Researcher: The target is competence protein J (ComJ): MQEVQIKAPKHEFTLLCDDIRQEVGGKTSLMGLYDHHIVVPQVPFVLPKVCFYTRFSRMDGQFKFSFSIVSPGGERKDIIRDSDVQIPEGAKEGTFNVIASPFEVGGEGVYEVIVGLTKGADRFEYIYKFAISDGQRLQADYEKAMSAAQQGQ

The starting minibinder is: GTEYIKKFTFKQKGDNYYLIQKDTEIRYDDDGDEETEEYTAAKIPKSMVKDVLKDDTEVKIILKLIALARKNPDIKYEPEDVDEILN

Structure prediction before any mutation:
Amino acid sequence: MQEVQIKAPKHEFTLLCDDIRQEVGGKTSLMGLYDHHIVVPQVPFVLPKVCFYTRFSRMDGQFKFSFSIVSPGGERKDIIRDSDVQIPEGAKEGTFNVIASPFEVGGEGVYEVIVGLTKGADRFEYIYKFAISDGQRLQADYEKAMSAAQQGQ
Amino acid sequence: GTEYIKKFTFKQKGDNYYLIQKDTEIRYDDDGDEETEEYTAAKIPKSMVKDVLKDDTEVKIILKLIALARKNPDIKYEPEDVDEILN
Repeated sequence: MQEVQIKAPKHEFTLLCDDIRQEVGGKTSLMGLYDHHIVVPQVPFVLPKVCFYTRFSRMDGQFKFSFSIVSPGGERKDIIRDSDVQIPEGAKEGTFNVIASPFEVGGEGVYEVIVGLTKGADRFEYIYKFAISDGQRLQADYEKAMSAAQQGQ
Repeated sequence: GTEYIKKFTFKQKGDNYYLIQKDTEIRYDDDGDEETEEYTAAKIPKSMVKDVLKDDTEVKIILKLIALARKNPDIKYEPEDVDEILN
């Protein structure tokens, strides 16, 4: 006789921003939202803070929560290791504010966030992707493309 | 967009522990959502996990098995190992 498997929590969203503030009255403000892409002045660079606001539904009870970032070269950094989280029965949603400060940008390219939720014998991992680009390289590429188009006349 | 979800669970069969990985990709479209799934499994000899198996909760066991598999490059997830576990 097989046990019923725990249904996976639903990832509602992950938002990437510069800062998260807790306001009076229990409200949350997100400052400096990005659309999955951060442009830094140059690589390497140190961002003073990078924040993630992530929400899941279909979750209640106790979970272990983890949050890791994988750089384009494959290096994994654990921002939050298996932290205990209790979701009140009626709420059915979990919202997590994750702050990486400082955040060292050693390479441009696609970064992967791995959000982990563990309950019982089941572990769920959710992948959120964002990119970081070198602003000096982007400018140089743009100028090269404009010059090439002009010479192709 | 596209969602990527991995589900890990474990099962003991004989002298081995199997770490079962389910990879789910969900593509959201105006016409409806599209979901695909792939199962693979990593075979871990029980002798390698003796200390892991002495933990008192399933949560601690699965987290340590995942960490062990990630640390050991000789442990790989293979699709053919899933059929042996499920049958």

Modeller: Every structure and outcome here is a computed prediction, not an experimental measurement.

Researcher: Binder L63, in helix 1, rests against target D82, T118 and R123. Is the L63→K mutant predicted to bind worse than the starting design?

Modeller: Yes, far worse. The binder adopts a different pose, with K63 against target V4. A charged side chain probably fits poorly where leucine lay beside target R123.

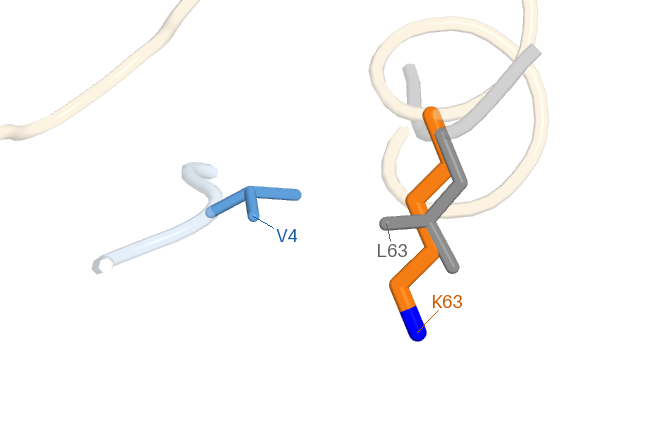
L63→K near target V4, with the old binder laid onto the new pose, the old side chain gray, the new one orange and target residues blue. These views use one predicted model apiece and draw its polar contacts as dashes; the text counts only contacts that most of the models share.

Researcher: Binder K7, in strand 1, hydrogen-bonds to target Q5 and touches D122 and F124. In which direction does K7→I push predicted binding?

Modeller: Nowhere much. I7 keeps only target F124, and binder Y4 loses its backbone bond and packing with target I127. Meanwhile, binder Y28 meets target K10, and binder D33 forms a salt bridge with target R58. The gains may offset the losses, and the starting design remains the running best.

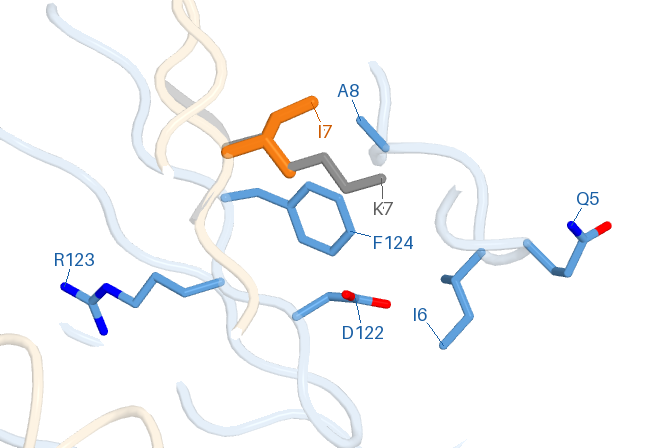
K7→I with target Q5, D122 and F124.

Researcher: Binder K6, in strand 1, pairs backbone to backbone with target E125. Is this a worse binder after K6→V?

Modeller: Yes, it is predicted to bind far worse, and no reliable pose emerges. Valine suits strands and could make the same backbone bond, so that contact doesn't explain the loss.

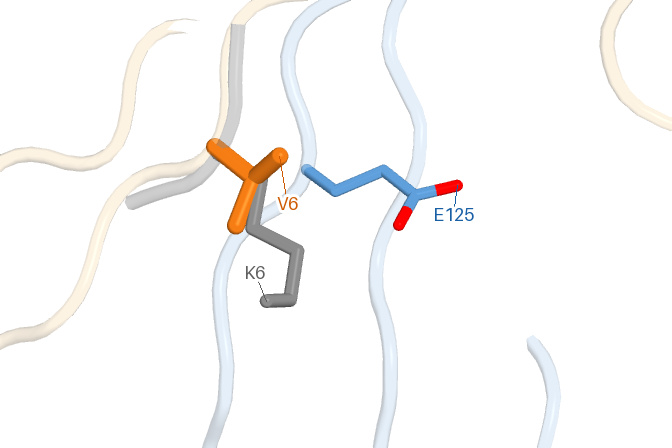
K6→V with target E125.

Researcher: At that same position opposite target E125, does K6→Q tend to improve or spoil binding?

Modeller: It is expected to spoil it badly, again leaving the binder's placement uncertain. Glutamine is long and polar, so those properties alone apparently can't replace lysine.

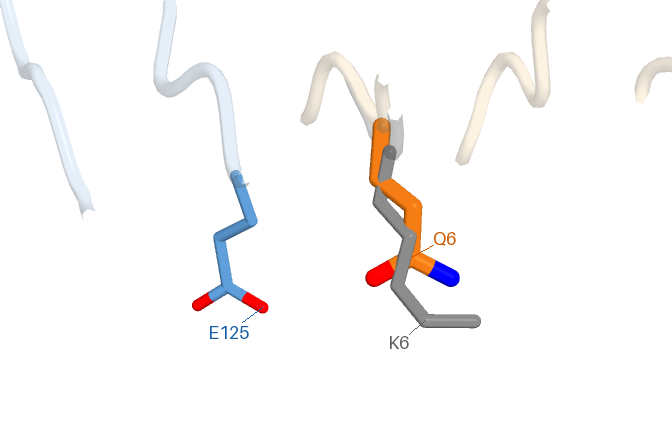
K6→Q with target E125.

Researcher: Binder I5, in strand 1, lies against target Y126. Does I5→W make the binder stick better?

Modeller: No, predicted binding is far worse, with no dependable pose. Tryptophan's double ring may be too bulky to sit beside target Y126 while the strands stay paired.

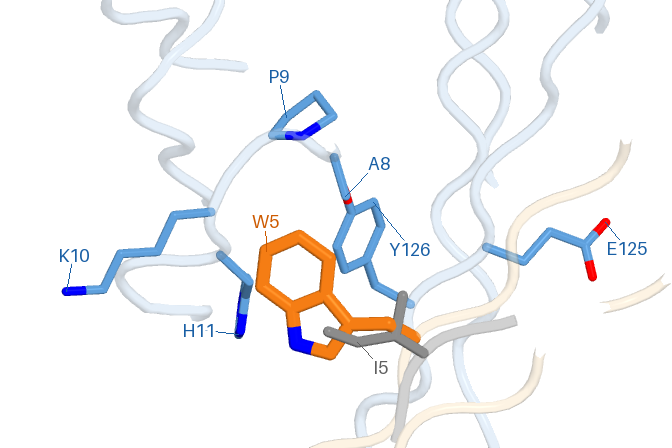
I5→W laid onto the earlier design's pose, with target H11, E125 and Y126.

Researcher: Back at binder L63, which contacts target D82, T118 and R123, is the L63→I mutant worse at binding than the running best?

Modeller: Yes, far worse in the prediction. I63 keeps target D82 and T118 and adds K64, but loses R123, while binder V59 gains target T118. Both lysine and isoleucine give up R123, suggesting that leucine's shape matters as well as its hydrophobicity.

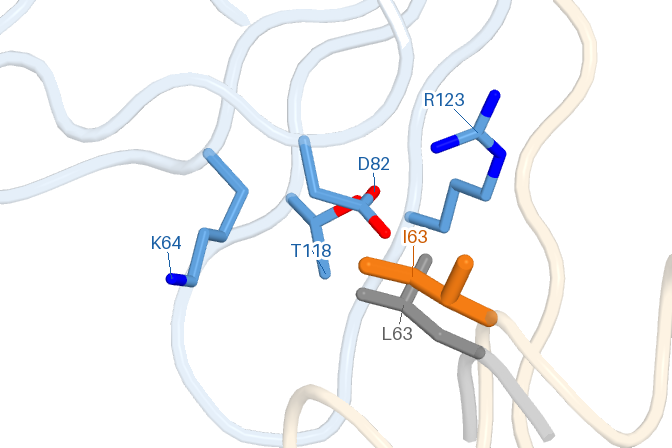
L63→I with target K64, D82, T118 and R123.

Researcher: Binder F10, in strand 1, covers target A121. Which way does F10→D push binding?

Modeller: Sharply downward, as modelled, and the binder has no settled placement. A small carboxylate is probably a poor partner for the methyl group of target A121.

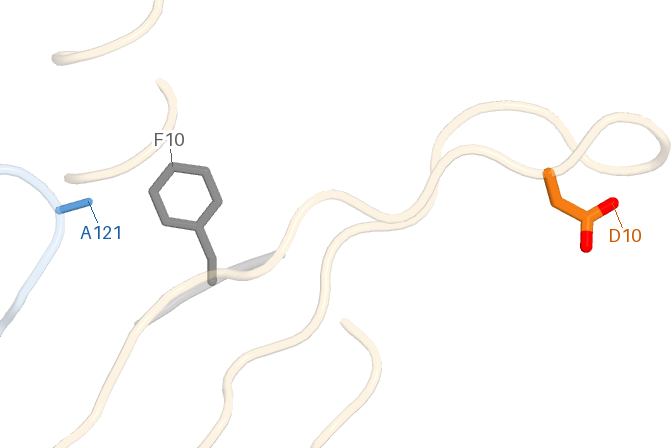
F10→D laid onto the earlier design's pose, with target A121.

Researcher: Binder E58, in helix 1, also touches target A121, which sits in a loop. Is this a worse binder after E58→D?

Modeller: No, it is predicted to bind better, and becomes the running best. D58 still touches target A121, while binder I62 loses contact with target D122. The shorter side chain may sit more comfortably by the loop, though the contacts show no clear cause.

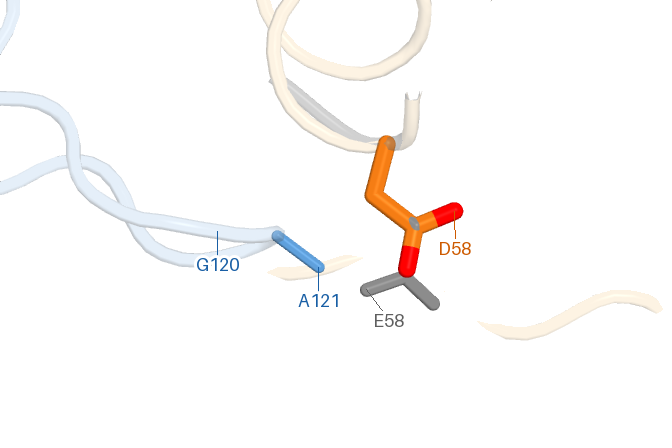
E58→D with target G120 and A121.

Researcher: Binder K6 has its backbone bond to target E125. Does K6→R, which keeps the positive charge, improve or spoil binding?

Modeller: It severely spoils predicted binding. The pose changes, with R6 pairing its backbone with target I6 and packing against it. Charge alone is apparently not enough, and why lysine is preferred remains unclear.

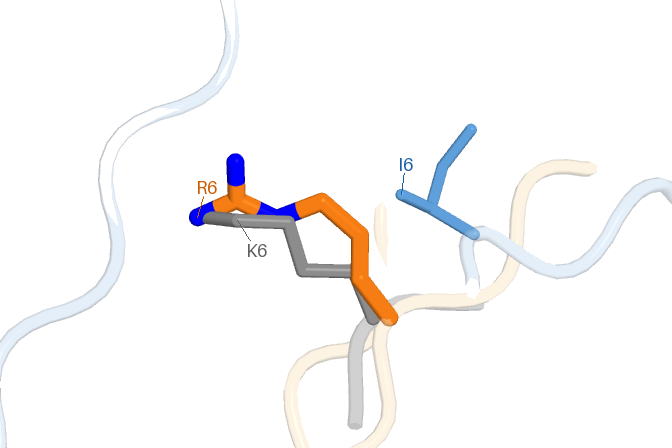
K6→R near target I6, with the old binder laid onto the new pose.

Researcher: Binder T9, in strand 1, hydrogen-bonds to target D122 and the backbone of A121. Does T9→R make the binder stick better?

Modeller: No, computed binding is worse. R9 forms a salt bridge with target D122 and a hydrogen bond to Q2, but the A121 bond disappears, as does the backbone bond between binder V59 and target G120. The long side chain probably disturbs the close fit around this loop.

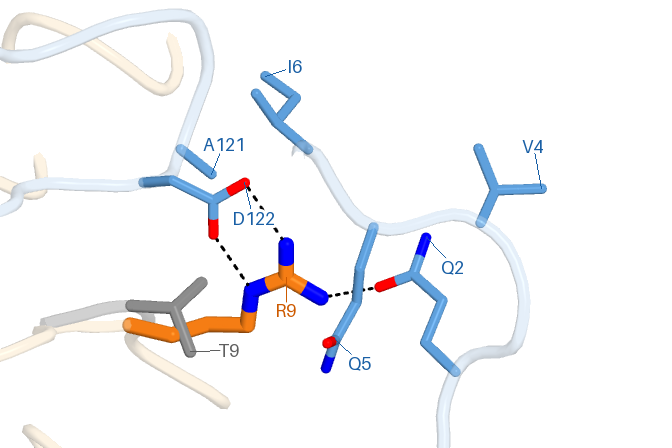
T9→R with target Q2, A121 and D122.

Researcher: Binder F8, in strand 1, pairs its backbone with target R123 and lies against R123 and E125. Is the F8→Y mutant worse at binding than the running best?

Modeller: Yes, it is predicted to be far worse, without a trustworthy pose. Tyrosine adds only a hydroxyl, which may lack room or a hydrogen-bond partner here.

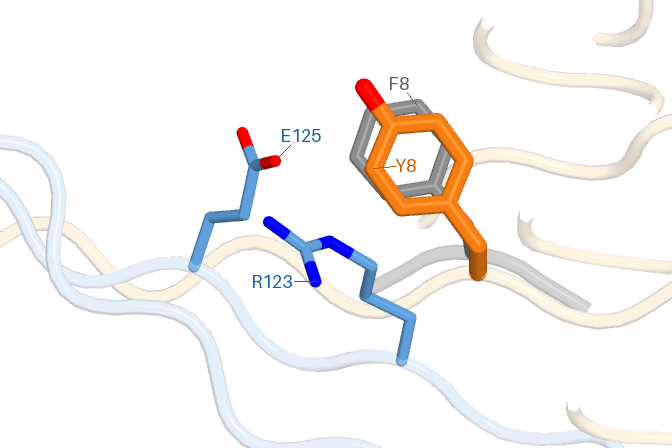
F8→Y laid onto the earlier design's pose, with target R123 and E125.

Researcher: In the running best, binder K7 touches target D122 and F124. In which direction does K7→W push binding?

Modeller: Upward in the prediction, so W7 joins D58 in the running best. It stays against target F124 and hydrogen-bonds to D122. Tryptophan offers both an aromatic face and an NH donor, which may explain why it helps where the purely nonpolar isoleucine doesn't.

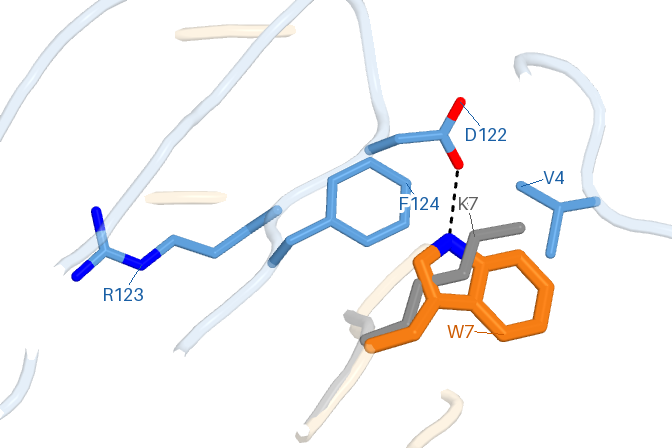
K7→W with target D122 and F124.

Researcher: Binder T9 still bonds to target A121 and D122. Is this a worse binder after T9→A?

Modeller: Yes, it is expected to bind far worse, and its pose is uncertain. Alanine has no hydroxyl to make those bonds. Together with the arginine result, this suggests the loop needs a short, polar partner.

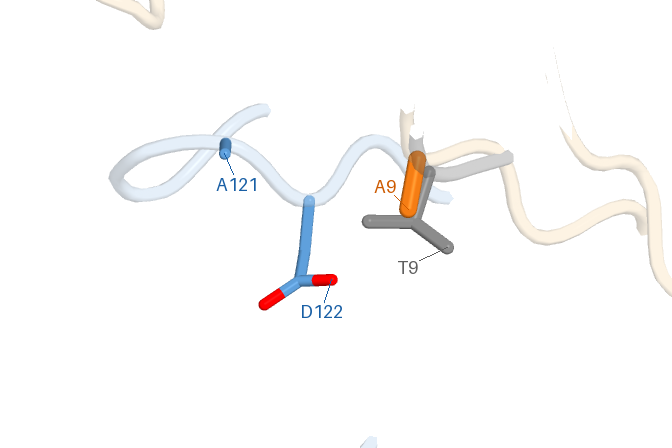
T9→A with target A121 and D122.

Researcher: Binder V82, in helix 2, has no consistent contact with the target. Does V82→D tend to improve or spoil binding?

Modeller: It greatly spoils modelled binding. D82 makes no lasting contact either, so the interface offers no explanation. Aspartate may destabilize the helix or its packing within the binder.

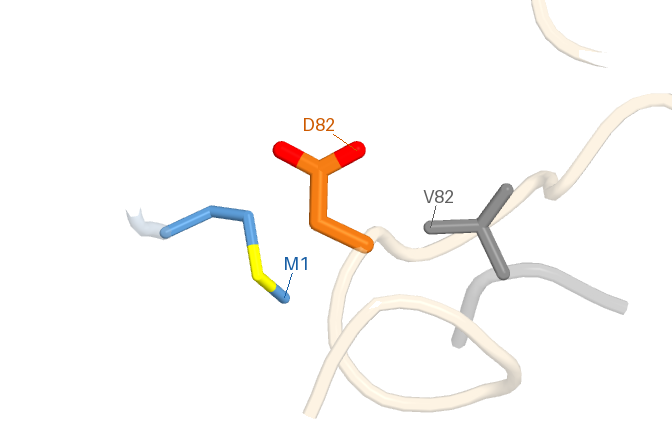
V82→D with target M1, the old binder laid onto the new pose.

Researcher: Binder D58 sits against target A121. Does D58→P make the binder stick better?

Modeller: No, predicted binding stays roughly where it was, and D58 is kept. Proline also touches target A121, suggesting that compactness matters more than negative charge here.

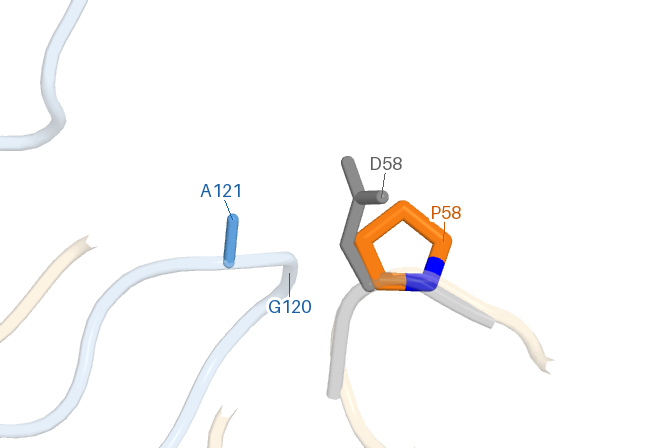
D58→P with target G120 and A121.

Researcher: Binder E3, in strand 1, hydrogen-bonds to target H11. Is the E3→K mutant worse at binding than the running best?

Modeller: Yes, it is computed to be worse. K3 bonds to the backbone of target H11 instead, and binder D58 gains contact with target G120. Glutamate, a hydrogen-bond acceptor, probably suits the histidine side chain better.

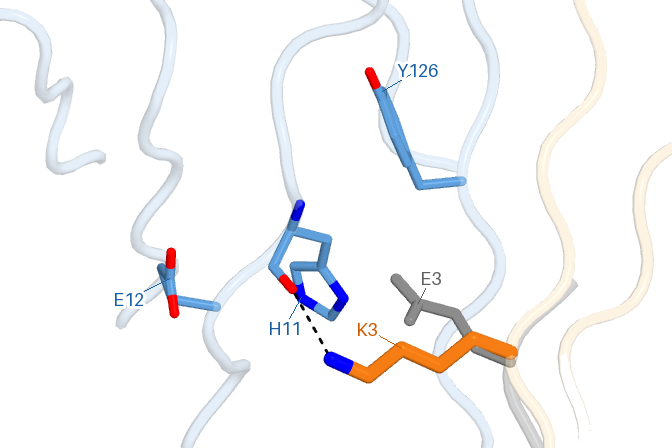
E3→K with target H11, E12 and Y126.

Researcher: Returning to binder I5, against target Y126, which way does I5→L push binding?

Modeller: Predicted binding stays about level, so I5 remains. Leucine keeps target Y126 and also reaches F124. Given the tryptophan result, this position seems to tolerate a change in branching more readily than extra bulk.

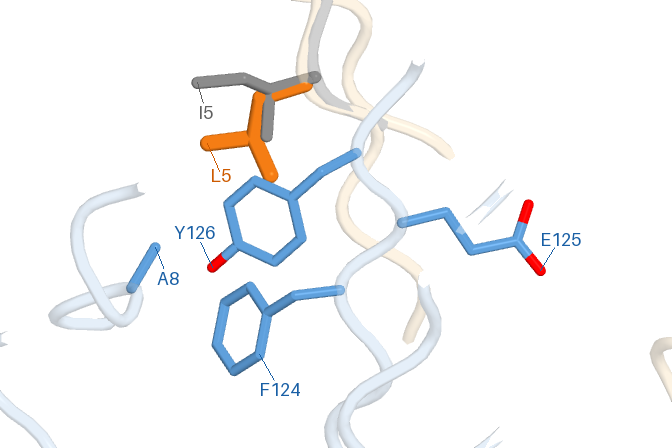
I5→L with target F124 and Y126.

Researcher: Binder F10 rests on target A121. Is this a worse binder after F10→I?

Modeller: Yes, it is predicted to bind worse. I10 only grazes target A121, although binder E3 gains packing with target H11 and binder D58 with target G120. The loss is milder than with aspartate, suggesting that both hydrophobicity and reach count.

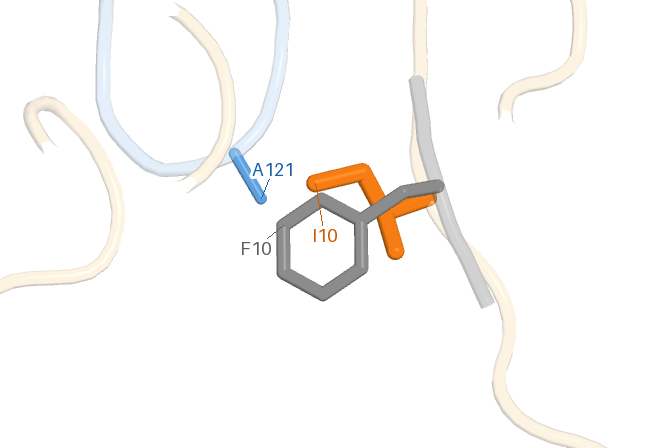
F10→I with target A121.

Researcher: Binder Y39, in strand 3, makes no persistent target contact. Does Y39→I make the binder stick better?

Modeller: No, expected binding is about the same, and Y39 stays. I39 doesn't steadily engage the target either, and both residues suit a strand, which probably makes the substitution neutral.

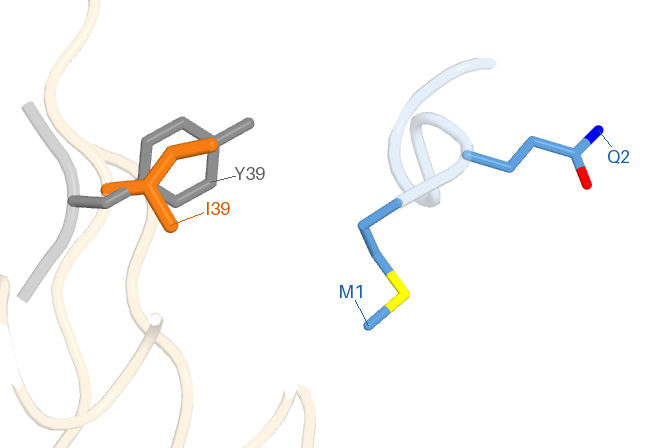
Y39→I with target M1 and Q2.

Researcher: Which design is best overall?

Modeller: The one carrying E58→D and K7→W, which has a confidently modelled interface and is predicted to bind far better than the start: GTEYIKWFTFKQKGDNYYLIQKDTEIRYDDDGDEETEEYTAAKIPKSMVKDVLKDDTDVKIILKLIALARKNPDIKYEPEDVDEILN

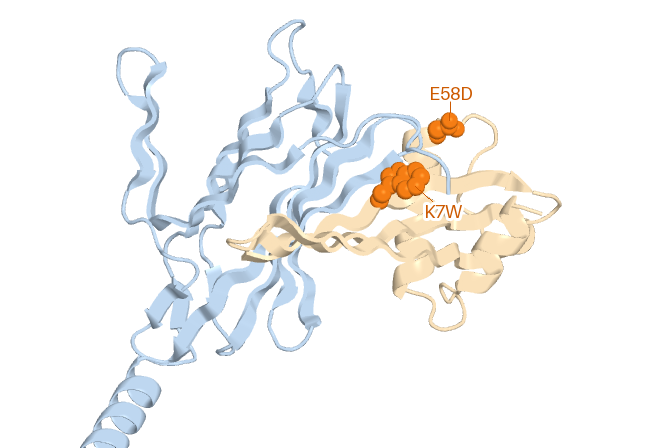
The final complex, with the target pale blue, the binder pale orange and the substituted side chains D58 and W7 as orange spheres.

Researcher: What does this target want from a binder?

Modeller: The predictions favor strand pairing, with the backbones of binder Y4, K6 and F8 bonded to target I127, E125 and R123. Along that binder strand, they favor glutamate at 3 for target H11, a medium aliphatic residue at 5 for target Y126, lysine at 6, and phenylalanine at 8. Tryptophan at 7 serves both target F124 and D122, while threonine at 9 and phenylalanine at 10 hold the target's A121 loop.

Binder helix 1 completes the modelled grip, with a compact residue at 58, V59 bonded to the backbone of target G120, and leucine at 63 against target T118 and R123. Binder I62, I66 and R70 meet target A121, R123 and E125 respectively, though no substitution tests them.

In the binder, the predictions disfavor great bulk at 5, charge reversal at 3, losing the hydroxyl at 9, and charged replacements at 10, 63 or 82. Even the conservative K6→R, F8→Y and L63→I carry large predicted costs, so chemical resemblance is a poor guide at those positions.